The target is BCE_1319, a UPF0738 family protein from Bacillus cereus. The site combines a partly hydrophobic set of strands with neighbouring helices and loops that carry several acidic side chains.

Target sequence: MQNKIQVKSVEKRENALIFCAENSEIEVKELSARNHVLVDSDNLSFLYILENESSFIYVSIPHTCWEAMHEAMNNDVVMFVRVNDIEMELEGLKEEVEYLVENIEGNANYGEELVTAVEKVFL

Starting antibody Fv: VH: QITLKESGPTLVKPTQTLTLTCTVSGFSLTSNNVHWIRQPPGKALEWLGVIERNGNTYYNAAFMSRLTITKDNSKNQVVLTMNNMDPVDTATYYCARTDGHYHALAYWGQGTLVTVSS VL: DIQMTQSPSSLSASVGDRVTITCKASQDILYFLAWYQQKPGKAPKLLIYDAEKRYTGVPDRFSGSGYGTDFTFTISSLQPEDIATYFCQQSIIYPLTFGQGTKLEIK

The predicted pose of the binder on its target:
């Protein structure tokens, strides 16, 4: 069974960007941010890892949200995910994405489709 | 060219502290995470821990009471310190790094065998 | 912690044979699984990442598949230089964990 929180849209506030996710049966209150981001090349998404004592959960941020994310990063806007009406700050997301973009640029090991999508938005 | 190289003592007595240095070249420690892994002779690889580009550390719970990883970004050095060595800690010790977004270890040092014996 | 279990622990095959090694994770790791080749006295060499993607410079005869908990590594036509121990590793969360290895020998 997948432990996924799927982002579907973004909401911009004065000083925040909200990644709006599908409702989920996952118990969100006990999740902690781990400041680790993985690349899901098959789905052109960034996966932000959350944990509780018994499991890990991941927030899937698809490429359709990346332009808004890049703008938030450039303006030092705080980023949150909202699921089941609970908002959680995605601490370190900017730093992790900057690291990934730097390593993905021109790097065939990530696959042409992912590299192209990243370069189009972030470079 | 990306390289990592482990150095330090090859023989340590029980109860002594092991200090190993991983010297890196071809990349910056401010932009890359460095992991320590060991392999007892004839056995599986064991992940010891990581020091991340921002200085955060994470350790395998089995070792964390006696394990410290530090770095000096300007000297391109990552240092593993492991207290209270025991003969079961005899292993080849490696430092390694990923290639980007995943924790698959694309670059490895040659490894250094550390024997713990009286 | 996520336990990785490989089988078989050792394997003998002839040059030209198709070789298959399996790896099972104790939890769902999606496709975040790597395969390594390790020759005696040397560090592991990354062959496959993200379950099925070949790392740069790895020959086409090496492949991987799987999703979730069950993963397979295949050498389509065994060559003499493929004598090594092969390891899987989950790459999704700390602590990183490895299978116990499969020693591959040529008959």
């Amino acid at each position: 069974m997948q432990n996924k929180i799927q982002v579907k849209s973004v909401e911009k506030r004065e000083n925040a960007l909200i990644f709006c996710a599908e409702n989920s049966e996952i118990e969100v209150k006990e999740l902690s941010a781990r400041n680790h981001v993985l690349v899901d090349s098959d789905n052109l998404s960034f996966l932000y890892i959350l944990e509780n004592e018994s499991s890990f959960i991941y927030v899937s941020i698809p490429h359709t949200c990346w332009e808004a994310m890049h703008e938030a990063m450039n303006n030092d806007v705080v980023m949150f995910v909202r699921v089941n009406d609970i908002e959680m700050e995605l601490e370190g997301l900017k730093e992790e994405v900057e690291y990934l973009v730097e390593n993905i640029e021109g790097n065939a090991n990530y696959g042409e489709e992912l590299v192209t999508a990243v370069e189009k938005v972030f470079l | 060219q990306i390289t990592l190289k482990e150095s330090g003592p090859t023989l340590v007595k029980p109860t002594q502290t092991l200090t190993l240095t991983c010297t890196v070249s071809g990349f910056s420690l401010t932009s890359n995470n460095v992991h320590w892994i060991r392999q007892p002779p004839g056995k599986a690889l064991e992940w010891l821990g990581v020091i991340e580009r921002n200085g955060n550390t994470y350790y395998n719970a089995a070792f964390m009471s006696r394990l410290t990883i530090t770095k000096d970004n300007s000297k391109n050095q990552v240092v593993l310190t492991m207290n209270n060595m025991d003969p079961v800690d005899t292993a080849t010790y490696y430092c390694a790094r990923t290639d980007g977004h995943y924790h698959a270890l694309a670059y490895w040092g040659q490894g250094t065998l550390v024997t713990v014996s009286s | 912690d996520i336990q990785m279990t490989q089988s078989p622990s050792s394997l003998s095959a002839s040059v030209g044979d198709r070789v298959t090694i399996t790896c099972k994770a104790s939890q769902d790791i999606l496709y975040f699984l790597a395969w390594y080749q390790q020759k005696p006295g040397k560090a592991p060499k990354l062959l496959i990442y993200d379950a099925e993607k070949r790392y740069t410079g790895v020959p086409d005869r090496f492949s991987g598949s799987g999703y979730g908990t069950d993963f397979t590594f295949t050498i389509s036509s065994l060559q003499p230089e493929d004598i090594a121990t092969y390891f899987c590793q989950q790459s999704i969360i700390y602590p990183l964990t490895f299978g116990q290895g499969t020693k591959l020998e040529i008959k």

Binder residues take the prefix H: (heavy chain) or L: (light chain), and target residues have none. Numbering is sequential along each chain. Each mutant is compared with the reference, the best design so far. All structures and effects on binding are computed predictions, not measurements.

Problem: If we introduce H:Asp99Gln, should we expect the binder to improve?

Solution: No, expect no meaningful change. In CDR-H3, aspartate hydrogen-bonds to Asn109, while glutamine rests against it. Nearby H:His101 gains contacts with Leu38 and the Val39 backbone, which may offset the lost bond. The starting design remains the reference.

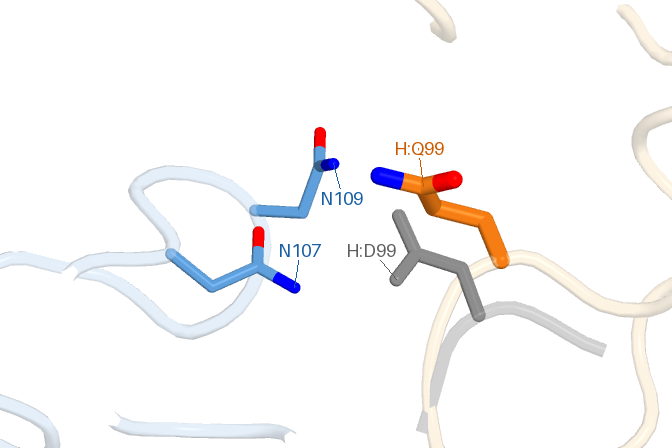
H:Asp99Gln beside Asn107 and Asn109, with the old side chain gray, the new one orange and target residues blue. Only one of the repeated predictions is pictured each time, with dashes for its possible hydrogen bonds; the text counts only contacts that most of the models share.

Problem: Does L:Phe32Met weaken or strengthen association with the target?

Solution: It is predicted to weaken it greatly. The CDR-L1 phenylalanine lies against Leu38 and Leu47, and with methionine the complex cannot be reliably modelled. A flexible chain probably covers these leucines less well than a broad, rigid ring.

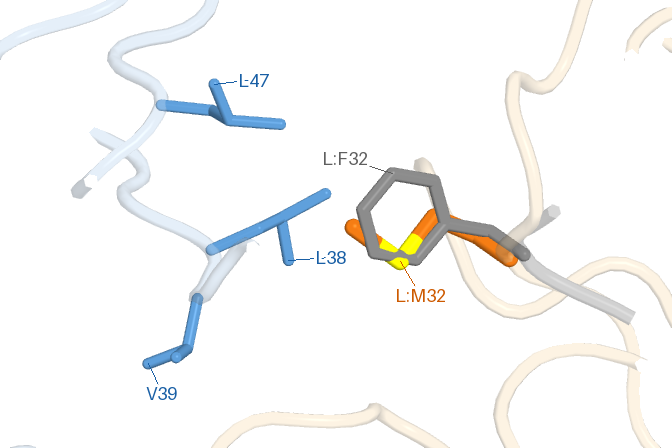
L:Phe32Met with Leu38, Val39 and Leu47.

Problem: How would you characterise the impact of H:Arg53Trp/H:His101Tyr on the bound state?

Solution: The modelled bound state is about as stable. In CDR-H2, tryptophan keeps arginine's contact with Tyr99 but trades a Glu96 salt bridge and a Glu95 backbone hydrogen bond for packing against Glu95. In CDR-H3, tyrosine holds on to Tyr110 but gives up Val39 and Leu100. Neither replacement is kept.

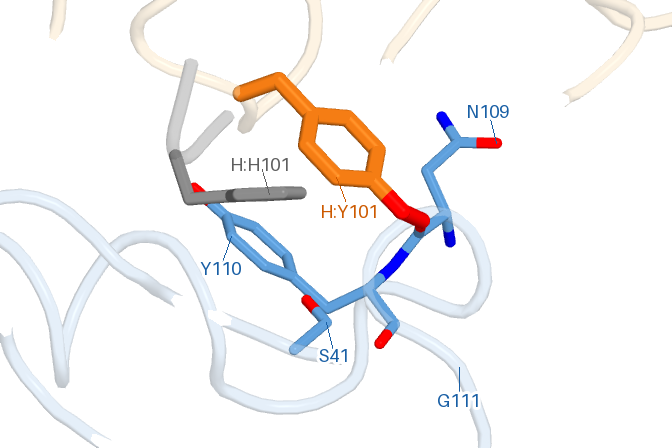
H:His101Tyr near Ser41, Asn109 and Tyr110, with the old binder overlaid on the new pose.

Problem: Should we expect H:Ser31Lys/L:Ile92Val to improve the binder?

Solution: Yes, improvement is expected, and this mutant becomes the reference. In CDR-L3, isoleucine meets Leu38 and Phe56, whereas the shorter valine meets Tyr58, which also gains a hydrogen bond from the L:Asp28 backbone. The CDR-H1 lysine, like serine, only grazes the target, and H:Arg53 loses its salt bridge. Neither replacement can be credited alone.

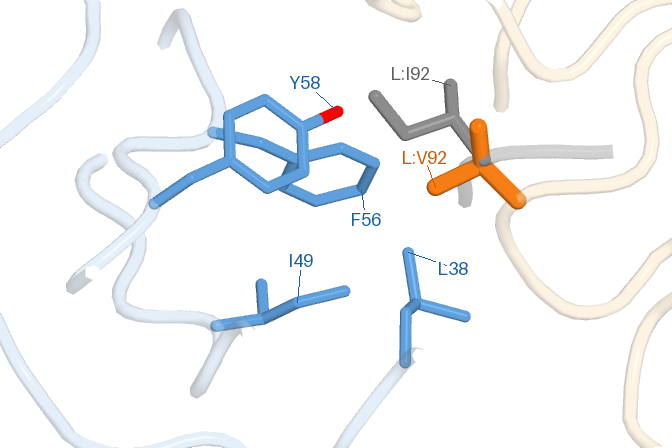
L:Ile92Val among Leu38, Ile49, Phe56 and Tyr58.

Problem: Does H:Gly100Arg weaken or strengthen the association?

Solution: It is predicted to do neither, so glycine stays. This CDR-H3 position goes from skimming Asn107 and Tyr110 to bonding with Tyr110 through its backbone, while H:His101 loses its equivalent bond. The H:Arg53 salt bridge returns without evident benefit.

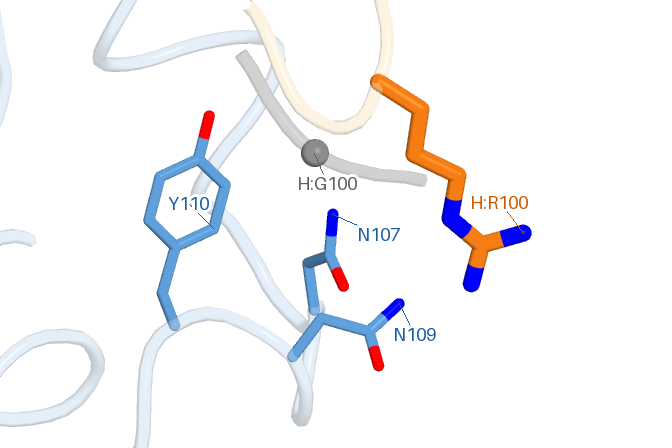
H:Gly100Arg with Asn107, Asn109 and Tyr110.

Problem: What does L:Ile29Leu do to the bound state?

Solution: Its predicted stability is unaltered, and isoleucine stays. Both isomers only brush Tyr58 from CDR-L1, so moving the branch probably matters little, although L:Gln27 gains a hydrogen bond to the Ser54 backbone.

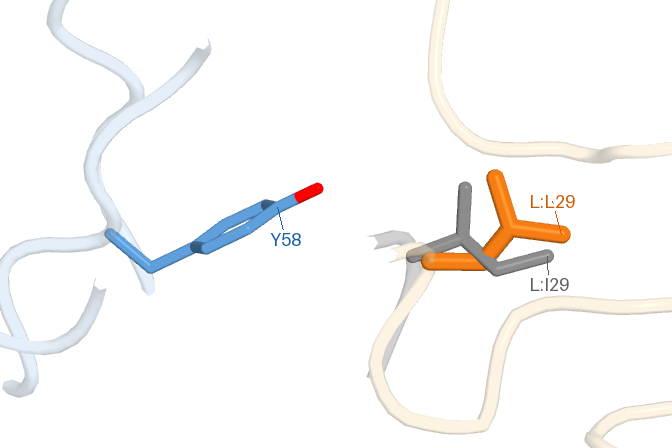
L:Ile29Leu beside Tyr58.

Problem: If we introduce H:His103Ser, should the binder improve?

Solution: No, expect no real change. Neither side chain makes lasting contact with the target from this CDR-H3 position, which may be why the ring is dispensable. The reference stands.

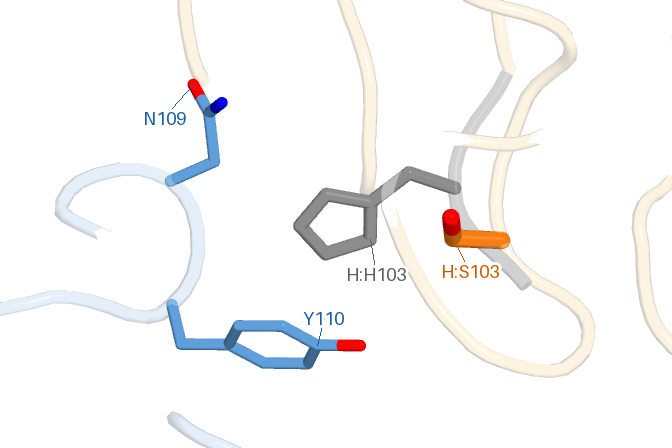
H:His103Ser with Asn109 and Tyr110.

Problem: Does H:Arg53Tyr weaken or strengthen the association?

Solution: It strengthens it in the prediction, giving a new reference. Arginine at this stage only lies against Tyr99. Tyrosine keeps that contact, packs against Glu95, and hydrogen-bonds to Glu96 and the Glu95 backbone. A ring tipped with a hydroxyl seems to suit a helix offering both aromatic and acidic partners; the earlier tryptophan packs similarly but lacks these bonds. Meanwhile, H:His101 switches its hydrogen bond from Tyr110 to the Asn109 backbone.

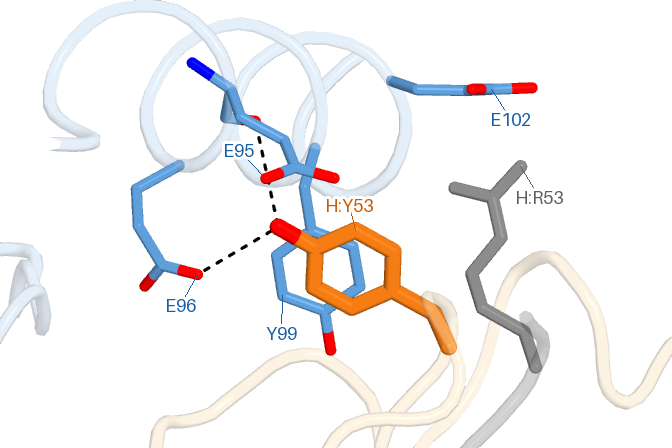
H:Arg53Tyr with Glu95, Glu96, Tyr99 and Glu102.

Problem: How does H:Tyr58Val/H:Asp99Lys affect the bound state?

Solution: The modelled complex is strongly destabilised. Valine loses the CDR-H2 tyrosine's faint contact with His36, and lysine loses aspartate's bond to Asn109. Hydrogen bonds from other heavy-chain residues to Glu95, Glu96 and Tyr99 also vanish. Since glutamine drops the Asn109 bond harmlessly, the positive charge or the missing ring is a likelier cause.

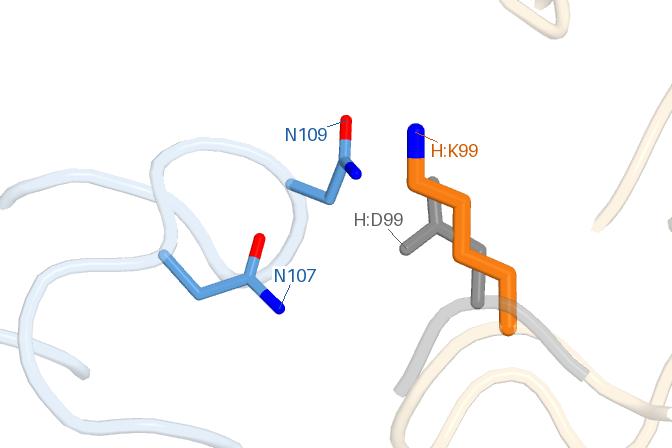
H:Asp99Lys near Asn107 and Asn109.

Problem: Should we expect an improvement from H:Asn54His?

Solution: No, expect a decline. The CDR-H2 asparagine nestles against Glu95 and hydrogen-bonds to it, while histidine hardly reaches it. Bonds from H:Asn33 to Tyr99 and H:His101 to Asn109 go too. The bulkier ring probably cannot position its donor as the amide does.

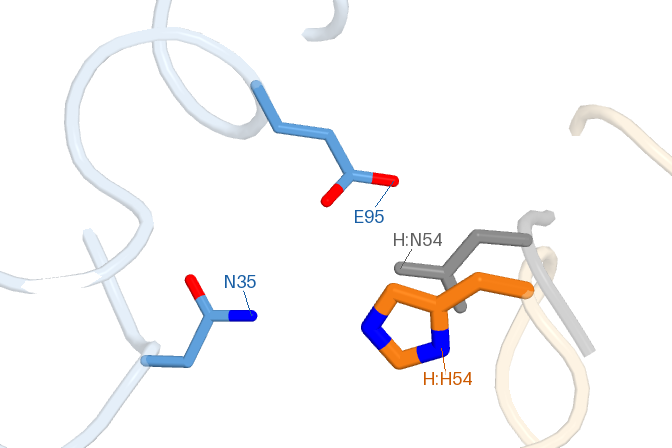
H:Asn54His with Asn35 and Glu95.

Problem: Does L:Tyr49Thr loosen or tighten the association?

Solution: Neither, by prediction, so tyrosine stays. This framework residue bonds to the Asn109 backbone, and the shorter threonine loses touch. New contacts, including H:Asp99 with Asn107 and L:Tyr55 with Asn109, may compensate.

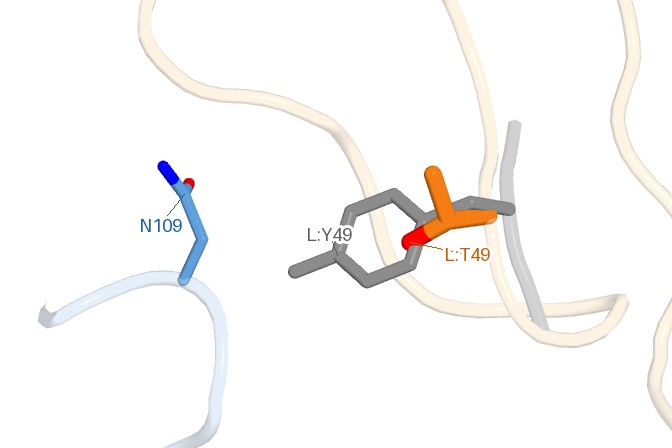
L:Tyr49Thr beside Asn109.

Problem: How would you characterise the impact of L:Ile93Leu on the bound state?

Solution: Computed stability is essentially unaltered, and the reference stands. The CDR-L3 isoleucine touches Arg34, Ile49 and Phe56, while leucine retains only Phe56. Hydrophobic contact with that ring may be enough here.

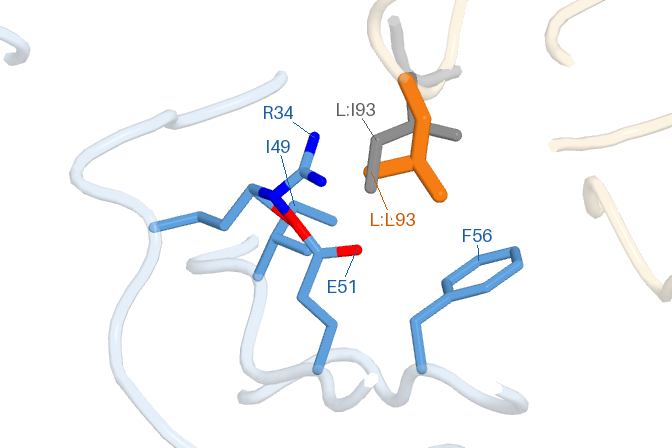
L:Ile93Leu among Arg34, Ile49 and Phe56.

Problem: If we introduce H:Lys31Asn/H:Tyr102Phe, should the binder improve?

Solution: No, expect much the same, and neither is kept. Asparagine turns lysine's glancing contact with Asn103 into a backbone hydrogen bond. In CDR-H3, phenylalanine retains Leu38 and adds His36, suggesting that the tyrosine hydroxyl is not essential.

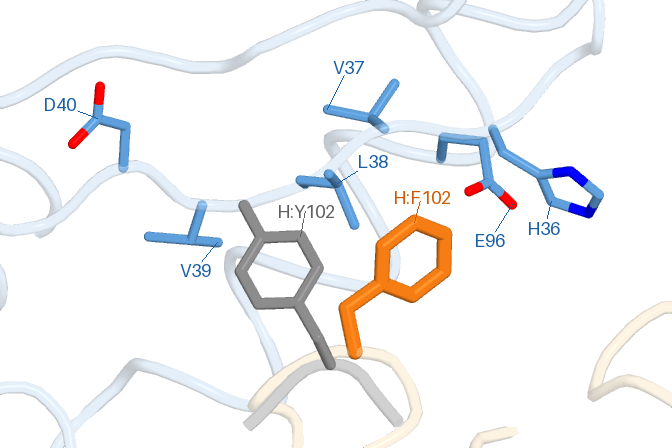
H:Tyr102Phe near His36, Val37 and Leu38.

Problem: Does H:Asn54Asp weaken or strengthen the association?

Solution: It is expected to weaken it. The hydrogen bond and packing with Glu95 disappear, and H:Tyr53 stops packing there too. Aspartate matches asparagine's size but replaces a donor with a negative charge beside a glutamate. Together with histidine, this suggests a need for a compact, neutral donor.

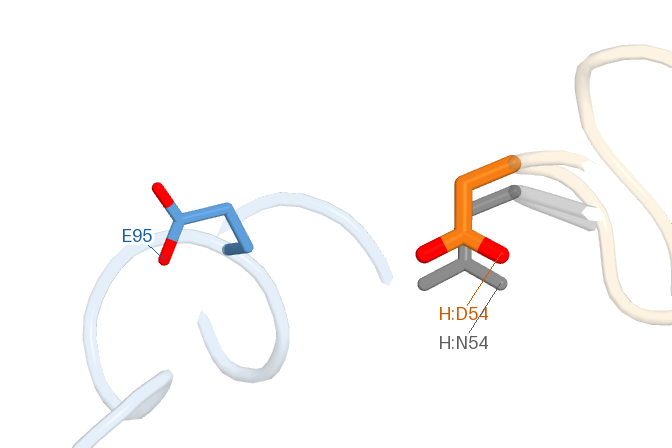
H:Asn54Asp beside Glu95.

Problem: What does H:Lys31Trp/H:Asn33Trp do to the bound state?

Solution: It is predicted to be severely destabilised. In the reference's CDR-H1, lysine skims the helix and asparagine bonds to Tyr99. Two large rings may crowd this surface, but the mutant yields no trustworthy structure to check.

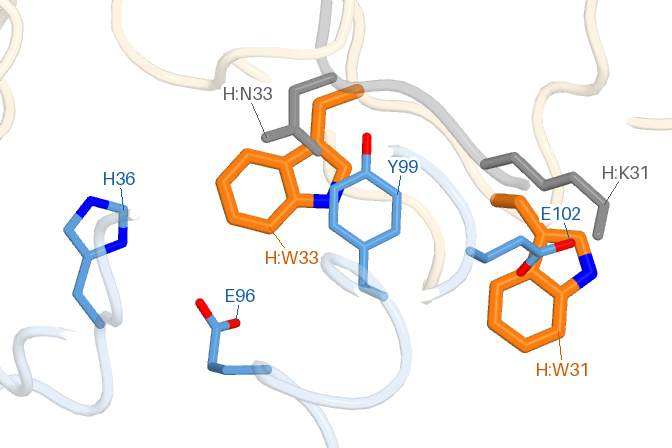
H:Lys31Trp/H:Asn33Trp with His36, Glu96, Tyr99 and Glu102.

Problem: Should we expect H:Lys31Phe/H:Glu52Gln to improve the binder?

Solution: No, a decline is expected. Phenylalanine goes beyond lysine's light touch, resting on Glu102 and bonding to Asn103 through its backbone. Glutamine removes a CDR-H2 negative charge near Glu96 and makes no lasting contact. Both look helpful and, although H:His101 lets go of Asn109, the contacts do not clearly explain the decline.

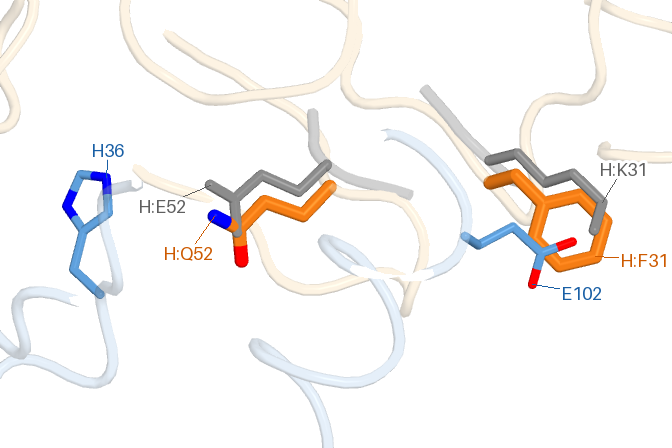
H:Lys31Phe/H:Glu52Gln with His36 and Glu102.

Problem: Does H:Gly100Asp/H:Tyr102Trp weaken or strengthen the association?

Solution: It weakens the modelled association. Aspartate bonds to and packs against Tyr110, replacing glycine's backbone bond, and tryptophan adds His36 to the Leu38 contact. However, H:Asn33 loses its bond to Tyr99, and H:Tyr53 its bond to the Glu95 backbone. Added bulk or charge in CDR-H3 may unsettle the neighbouring loops, though neither replacement is isolated.

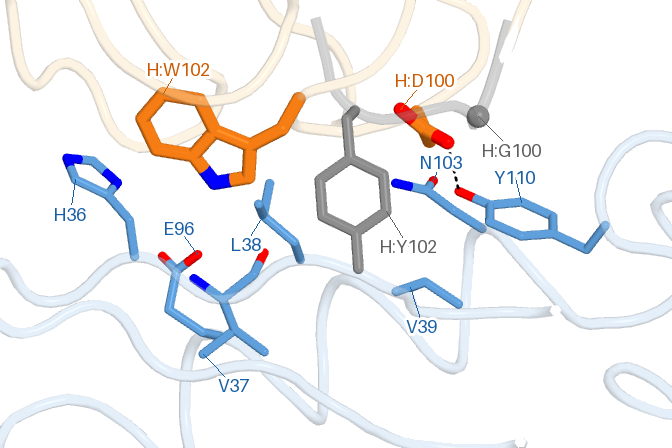
H:Gly100Asp/H:Tyr102Trp near His36, Leu38 and Tyr110.

The best design overall carries H:Ser31Lys/H:Arg53Tyr/L:Ile92Val. It is predicted to bind far better than the start, with moderate confidence in the modelled interface.

Final sequence: VH: QITLKESGPTLVKPTQTLTLTCTVSGFSLTKNNVHWIRQPPGKALEWLGVIEYNGNTYYNAAFMSRLTITKDNSKNQVVLTMNNMDPVDTATYYCARTDGHYHALAYWGQGTLVTVSS VL: DIQMTQSPSSLSASVGDRVTITCKASQDILYFLAWYQQKPGKAPKLLIYDAEKRYTGVPDRFSGSGYGTDFTFTISSLQPEDIATYFCQQSVIYPLTFGQGTKLEIK

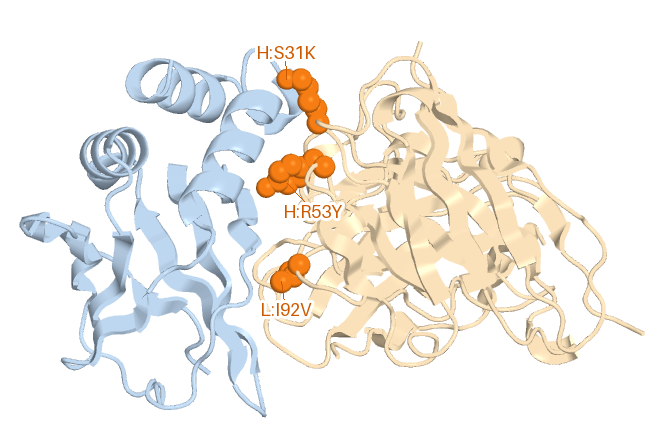
The final complex, with the target pale blue, the binder pale orange and the side chains of H:Ser31Lys/H:Arg53Tyr/L:Ile92Val as orange spheres.

So what does this target want? At the helix bearing Glu95, Glu96 and Tyr99, the predictions favor neutral side chains that form hydrogen bonds: a hydroxyl-bearing ring at H:Tyr53, a small amide at H:Asn54, and probably another at H:Asn33.

On the strands, they favor aromatic cover for Leu38, from L:Phe32 and from tyrosine or phenylalanine at H:102. Aliphatic side chains at L:92 and L:93 meet Tyr58 and Phe56, though valine's benefit is seen only alongside H:Lys31. L:Tyr31 and L:Lys53 engage Asp40 and Asp42 but are untested. Around Asn109 and Tyr110, several individual contacts can be traded at little predicted cost.

The predictions argue against methionine at L:32 and histidine or aspartate at H:54. They also disfavor, as pairs, H:Tyr58Val/H:Asp99Lys, H:Lys31Trp/H:Asn33Trp, H:Lys31Phe/H:Glu52Gln and H:Gly100Asp/H:Tyr102Trp. Extra local contact is no guarantee of better predicted binding, particularly when hydrogen bonds to the acidic helix are lost along the way.